Interviewer: The target is a bacterial UPF0033 domain-containing protein: MDHGNEIFDLRGQICPSTLLTALKKVNEKKEQLKDGLILEFKVDNRDAINTIPESATRMGYRFDVEKSHGFYKIKIYK

The starting design is a 67-residue minibinder: QPPPNSPAGRARKAKLRRELRAFMNRELRKHFRRLVRQGMSKAAARREVARMDREFRKLYRSAVRNQ

This is the structural model for those sequences.
């Protein structure tokens, strides 16, 4: 239950709405993240690949950014 | 790390709060400029940024509380 990935598709949103949505999920899943959950965010705007990791890092999380076909995947984890 | 309710723990949380707020202020200033550039009146843009500021502050209080 506390392992694995949860995937959220935020394509079509622009920052700072994209950032706000992502941080809400990180905050909601705080305990599961401590237990090994990985959150994945699909985004299609370049602002998000900078702003989401910047906030997540300050909140004590690690991240990976991966380019896919026409979008980015941002992984957030402990 | 220090206990959350100790003087050192409170100082650590205050620092984190300041850093998150500074980051968000920069992002909201960029958003304000973008909205106005796209044709929104300054008054309407201020209201939208204020709404987002309230949401971000709520998130940051929760995040800091858990540090």
């Amino acid at each position: 239950m506390d392992h694995g990935n949860e995937i959220f598709d935020l394509r079509g949103q622009i920052c700072p709405s994209t950032l706000l949505t992502a941080l809400k999920k990180v905050n909601e899943k705080k305990e599961q993240l401590k237990d090994g959950l990985i959150l994945e965010f699909k985004v299609d705007n370049r602002d998000a690949i900078n702003t989401i990791p910047e906030s997540a890092t300050r909140m004590g999380y690690r991240f990976d950014v991966e380019k896919s076909h026409g979008f980015y995947k941002i992984k957030i984890y402990k | 790390q220090p206990p959350p309710n100790s003087p050192a723990g409170r100082a650590r949380k205050a620092k984190l709060r300041r850093e998150l707020r500074a980051f968000m202020n920069r992002e909201l200033r960029k958003h304000f400029r973008r909205l106005v550039r796209q044709g929104m009146s300054k008054a309407a843009a201020r209201r939208e940024v204020a709404r987002m500021d309230r949401e971000f502050r709520k998130l940051y209080r929760s995040a800091v509380r858990n540090q």

How does it sit?

Designer: Every structure and binding outcome here is computed, not measured. On the binder's first helix, F23 rests against target L19, T51, E54 and S55, while R34 forms a salt bridge with target D47 and a hydrogen bond to the backbone of target C15. On the second, M52, F56 and L59 cover the target's surface from P16 to N27. Each variant is compared with the template, the best design so far, beginning with this one.

Interviewer: If the binder carried R34N+F56W, would its binding get stronger?

Designer: No, it is predicted to weaken. Asparagine lacks the charge that pairs with target D47, and tryptophan may crowd target P16, L19 and L20, where the phenylalanine sits. The variant has no reliable modelled placement, and either mutation could be responsible.

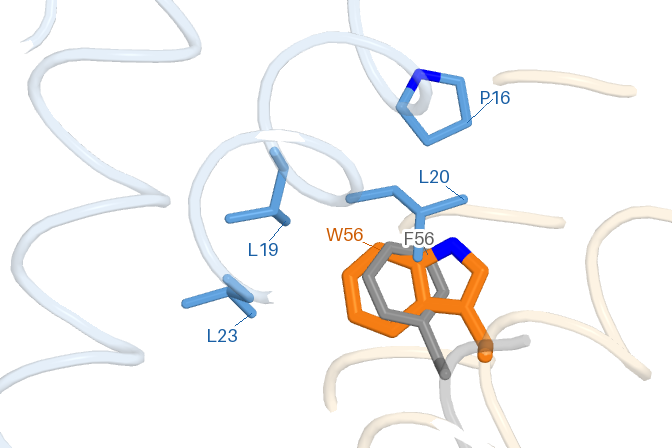
Binder F56W beside target P16, L19, L20 and L23, with the old side chain gray, the new one orange and target residues blue. Throughout, dashed lines are the polar contacts of just the one model drawn; the text counts only contacts that most of the models share.

Interviewer: Would E55M+N66L tighten or loosen the grip?

Designer: Loosen it, by prediction. On the template's second helix, E55 touches target L20 and pairs with target K24, while N66 meets target K30. The new contacts are uncertain, but hydrophobic replacements may be poor neighbours for those lysines.

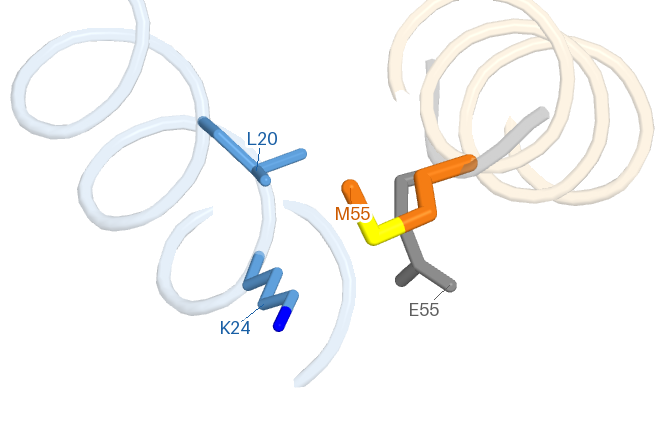
Binder E55M with target L20 and K24.

Interviewer: Compare R26L with the template: which binds more tightly?

Designer: Neither; their predicted binding looks equivalent. On the first helix, binder R26 lies near another positive charge, target R58. Leucine removes that possible repulsion but finds no lasting contact itself. Binder M24 picks up target L19, without evident benefit.

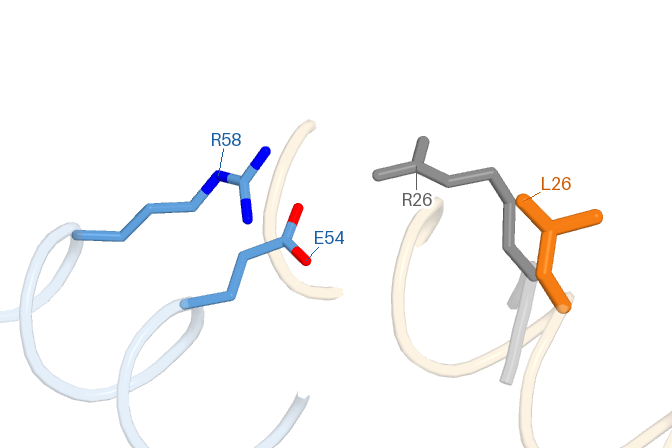
Binder R26L with target E54 and R58.

Interviewer: Does E19D give the target a stronger partner?

Designer: No, an equivalent one is expected. Binder E19, on the first helix, only grazes target R58. The shorter aspartate keeps both the negative charge and that marginal contact.

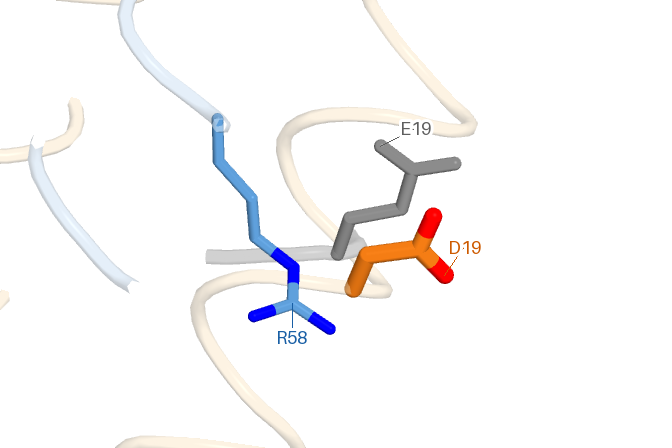
Binder E19D beside target R58.

Interviewer: Does L59S+Y60F give better affinity than the template has?

Designer: No, poorer predicted affinity. Binder L59 lies against target L23, K24 and N27, whereas its neighbour Y60 only brushes target L23 and S55. Small, polar serine plausibly gives up the leucine's packing, though the variant's pose is unresolved and the loss of tyrosine's hydroxyl could also matter.

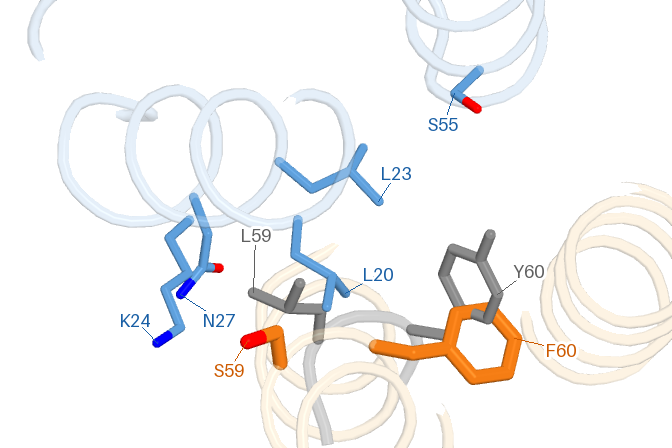
Binder L59S+Y60F with target L20, L23, K24, N27 and S55.

Interviewer: With F23R+L59Y, would binding get stronger?

Designer: No, computed binding weakens instead. Arginine puts a charge where binder F23 covers target L19 and T51, and tyrosine puts a larger ring where binder L59 meets target L23. Either might disturb the fit, but there is no dependable structure to show how.

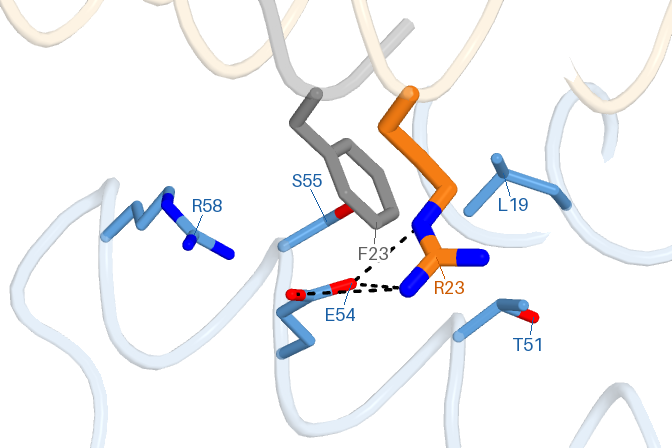
Binder F23R among target L19, T51, E54, S55 and R58.

Interviewer: Would F56Y tighten or loosen the hold?

Designer: Likely neither, according to the prediction. Phenylalanine contacts target P16, L19 and L20; tyrosine contacts target L20 and L23 and hydrogen-bonds to target S55. Meanwhile binder M24 gains target L19, and binder E55 loses target L20 and its salt bridge to K24. The gains and losses may cancel.

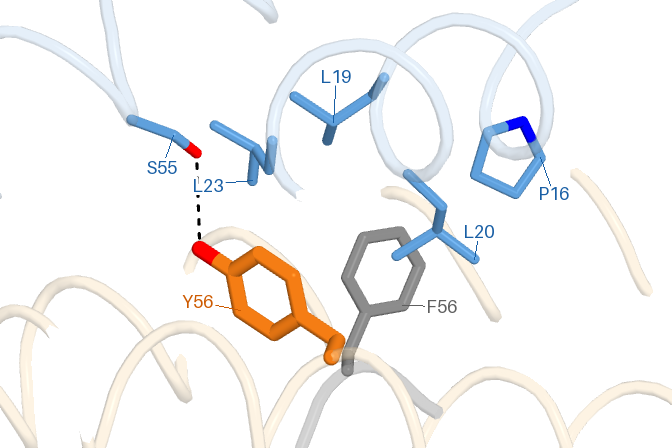
Binder F56Y with target P16, L19, L20, L23 and S55.

Interviewer: Between M52S and the template, which binds more tightly?

Designer: They are predicted to be about level. Binder M52 leans on target P16 and S17, while the much shorter serine scarcely reaches P16. That suggests the methionine's packing contributes little here.

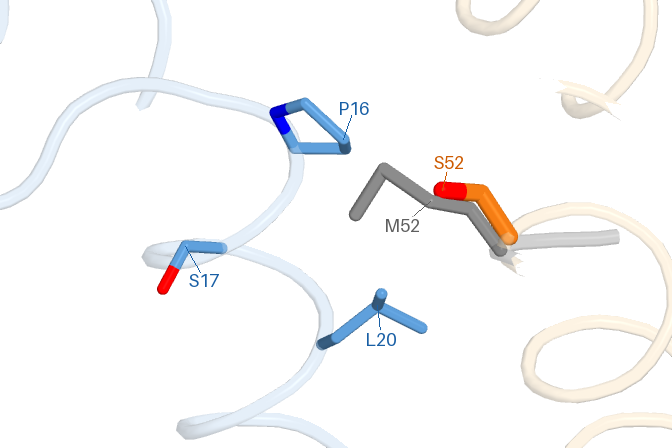
Binder M52S near target P16, S17 and L20.

Interviewer: Is R34K+L59H a stronger partner for the target?

Designer: No, a weaker one, as modelled. Lysine keeps the positive charge but lacks the arginine's branched tip for engaging target C15 and D47 together. Histidine is more polar than leucine and may suit target L23 less well. With no trustworthy pose, both explanations are tentative.

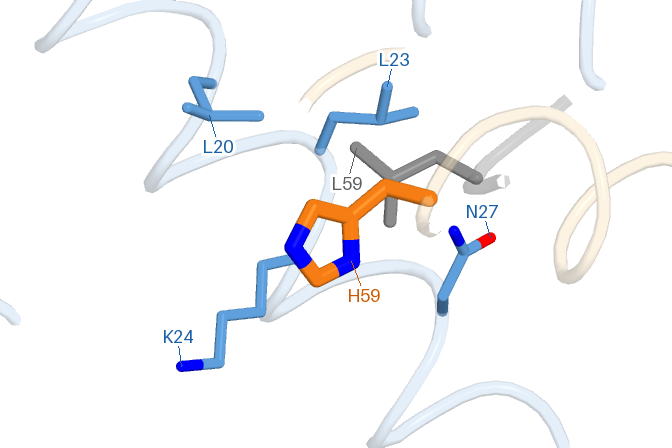
Binder L59H with target L20, L23, K24 and N27.

Interviewer: Does R34L+L59S improve affinity?

Designer: No, predicted affinity is far poorer, and the starting design remains the template. Leucine's side chain can make neither the salt bridge to target D47 nor the hydrogen bond to target C15, and serine offers target L23 little surface. The variant cannot be placed with confidence, but it may lose support on both helices at once.

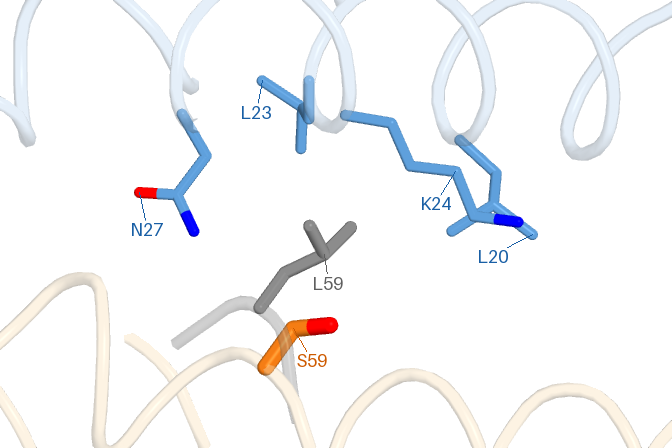
Binder L59S, with the variant laid onto the template's pose, beside target L20, L23, K24 and N27.

Interviewer: If the binder carried A63I, would it bind more strongly?

Designer: Yes, far more strongly, by prediction. Late in the binder's second helix, alanine hardly reaches target N27 and M59. Isoleucine settles against both, and binder N66 gains a hydrogen bond to target N27. The larger hydrophobic side chain seems to fill space that alanine leaves empty. This variant becomes the template.

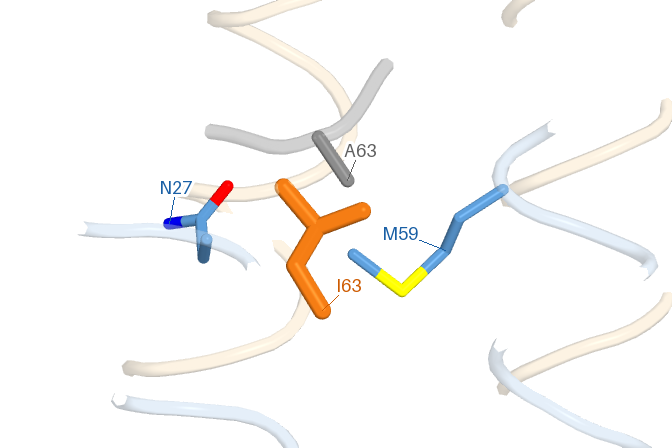
Binder A63I with target N27 and M59.

Interviewer: On that template, would E55Q tighten or loosen the grip?

Designer: Probably neither, as computed. Glutamine keeps the contact with target L20 but, being neutral, gives up the salt bridge to target K24. That charge pair therefore appears dispensable.

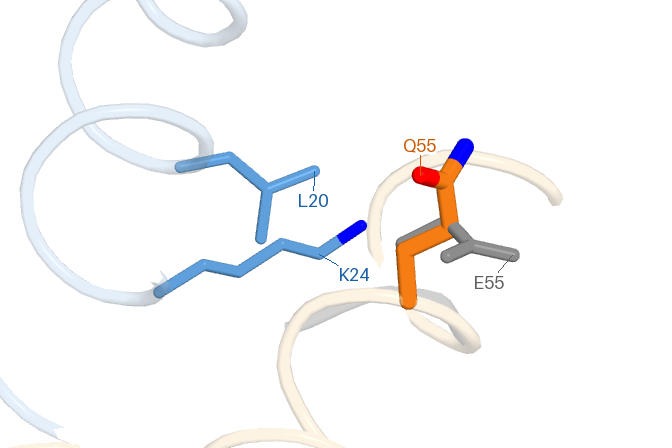
Binder E55Q with target L20 and K24.

Interviewer: Which binds more tightly, Q1N or the template?

Designer: Neither; the predictions look alike. This position is in the loop at the binder's very beginning, where neither amide side chain keeps a steady hold on the target.

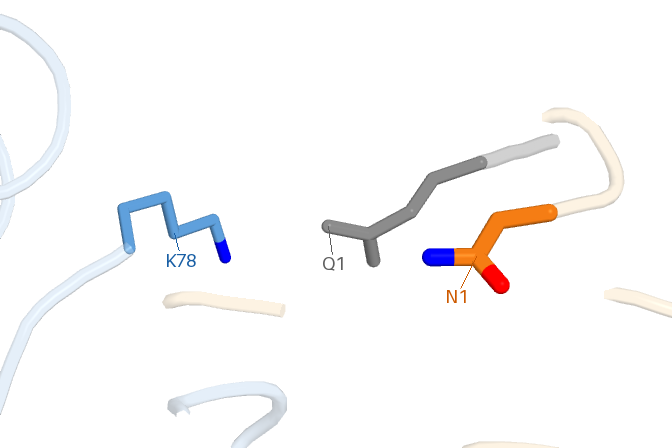
Binder Q1N with target K78.

Interviewer: Does R26K+I63F give the target a stronger partner?

Designer: No, a far weaker one is predicted. In this template binder R26, though still near target R58, forms a salt bridge with target E54; lysine has no stable contact. Phenylalanine keeps target M59 but loses target N27, as does the hydrogen bond from binder N66. Binder L16 and L59 also lose target R58 and L20 respectively, although binder M52 gains target S17. The ring may fit poorly, but its effect cannot be separated from the lysine's.

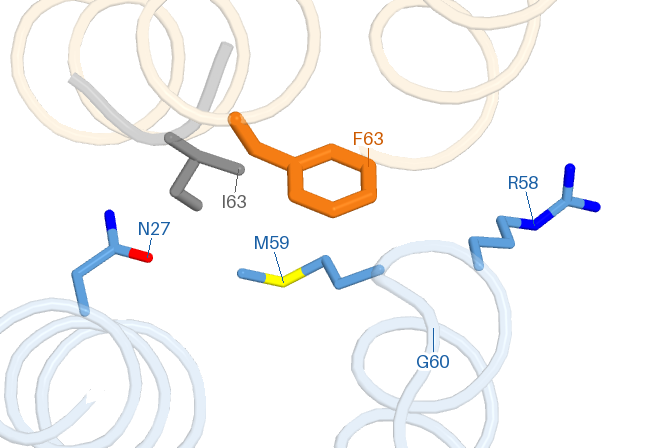
Binder I63F with target N27, R58, M59 and G60.

Interviewer: Does I63L give better affinity than the template has?

Designer: No, far poorer computed affinity, so I63 stays. Leucine still touches target N27 and M59, so the local contacts do not explain the drop. Elsewhere, binder R26 loses its salt bridge to target E54, binder L59 trades target L20 for N27, and binder N66 loses a backbone hydrogen bond to target K30. Binder M52 and Q67 gain contacts with target S17 and M59 respectively. Isoleucine's branching close to the backbone may seat the whole binder differently.

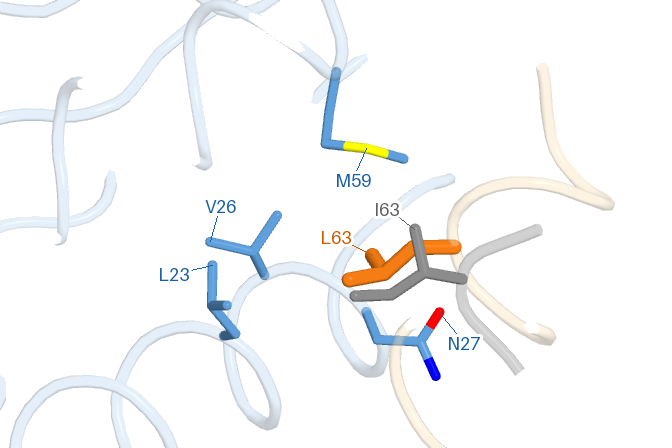
Binder I63L with target L23, V26, N27 and M59.

Interviewer: With F23I, would binding get stronger?

Designer: Yes, predicted binding strengthens, and F23I joins A63I in the template. The phenylalanine here contacts target L19, T51 and E54, while isoleucine contacts E54 and S55. Binder L16 gains target M59 and binder L20 gains target S55, suggesting that the smaller side chain lets the first helix settle better. Binder R26 also escapes the like charge of target R58. There are apparent costs at target D47, which loses its salt bridge with binder R34 and now has the negative binder E27 nearby.

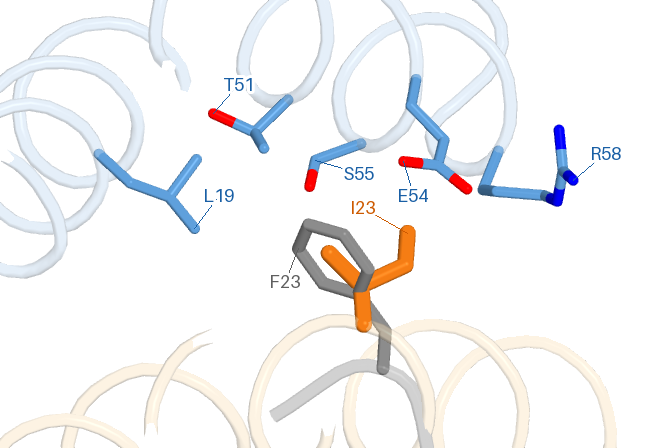
Binder F23I among target L19, T51, E54, S55 and R58.

Interviewer: Would E27V+Y60L tighten or loosen the hold?

Designer: Tighten it, as modelled, and both mutations are kept. Binder E27 touches target T51 but sits near the like-charged target D47. Valine removes that charge and nestles against target C15, P16 and T51. Binder Y60 only skims target L23, and leucine there has no persistent contact. Binder I23 gains target T51 and binder M24 gains target L19 and L20, while binder E55 loses target L20 and binder F56 loses target P16 and L19. Valine has an appealing chemical explanation, but neither mutation appears alone, so the credit belongs to the pair.

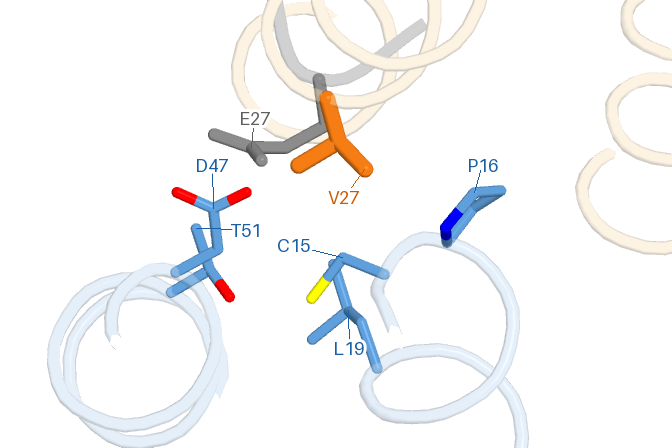
Binder E27V with target C15, P16, L19, D47 and T51.

Interviewer: Which design is best overall?

Designer: The one carrying F23I+E27V+Y60L+A63I, which has a confidently modelled interface and is predicted to bind far better than the start: QPPPNSPAGRARKAKLRRELRAIMNRVLRKHFRRLVRQGMSKAAARREVARMDREFRKLLRSIVRNQ

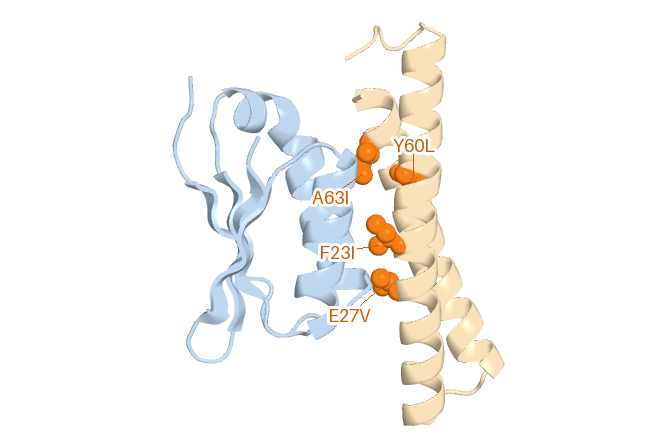
The whole final complex, with the target pale blue, the binder pale orange and the side chains that differ from the start as orange spheres.

Interviewer: What does this target want from a binder?

Designer: The predictions favor compact hydrophobic side chains of particular shapes. The clearest case is isoleucine at binder position 63, against target N27 and M59, where alanine and even leucine fare far worse. They also prefer isoleucine to phenylalanine at binder position 23, facing target T51, E54 and S55, and favor valine at 27 together with leucine at 60.

Around these, the best design keeps binder L59 against target L20, L23 and K24, binder R34 at the backbone of target C15, and a ring at binder position 56 over target L20, where tyrosine also serves. Polar contacts complete the interface: binder S62 and N66 hydrogen-bond to target N27, and binder E19, R26 and K30 pair with target R58, E54 and D47 respectively.

Every variant replacing binder R34 or L59 is predicted to bind worse, though always with a second mutation present, so both are best retained. A negative charge beside target D47 is probably worth avoiding too. The single mutations at binder positions 1, 19, 26, 52 and 55 make little predicted difference, so a contact seen in a model need not be one that binding depends on.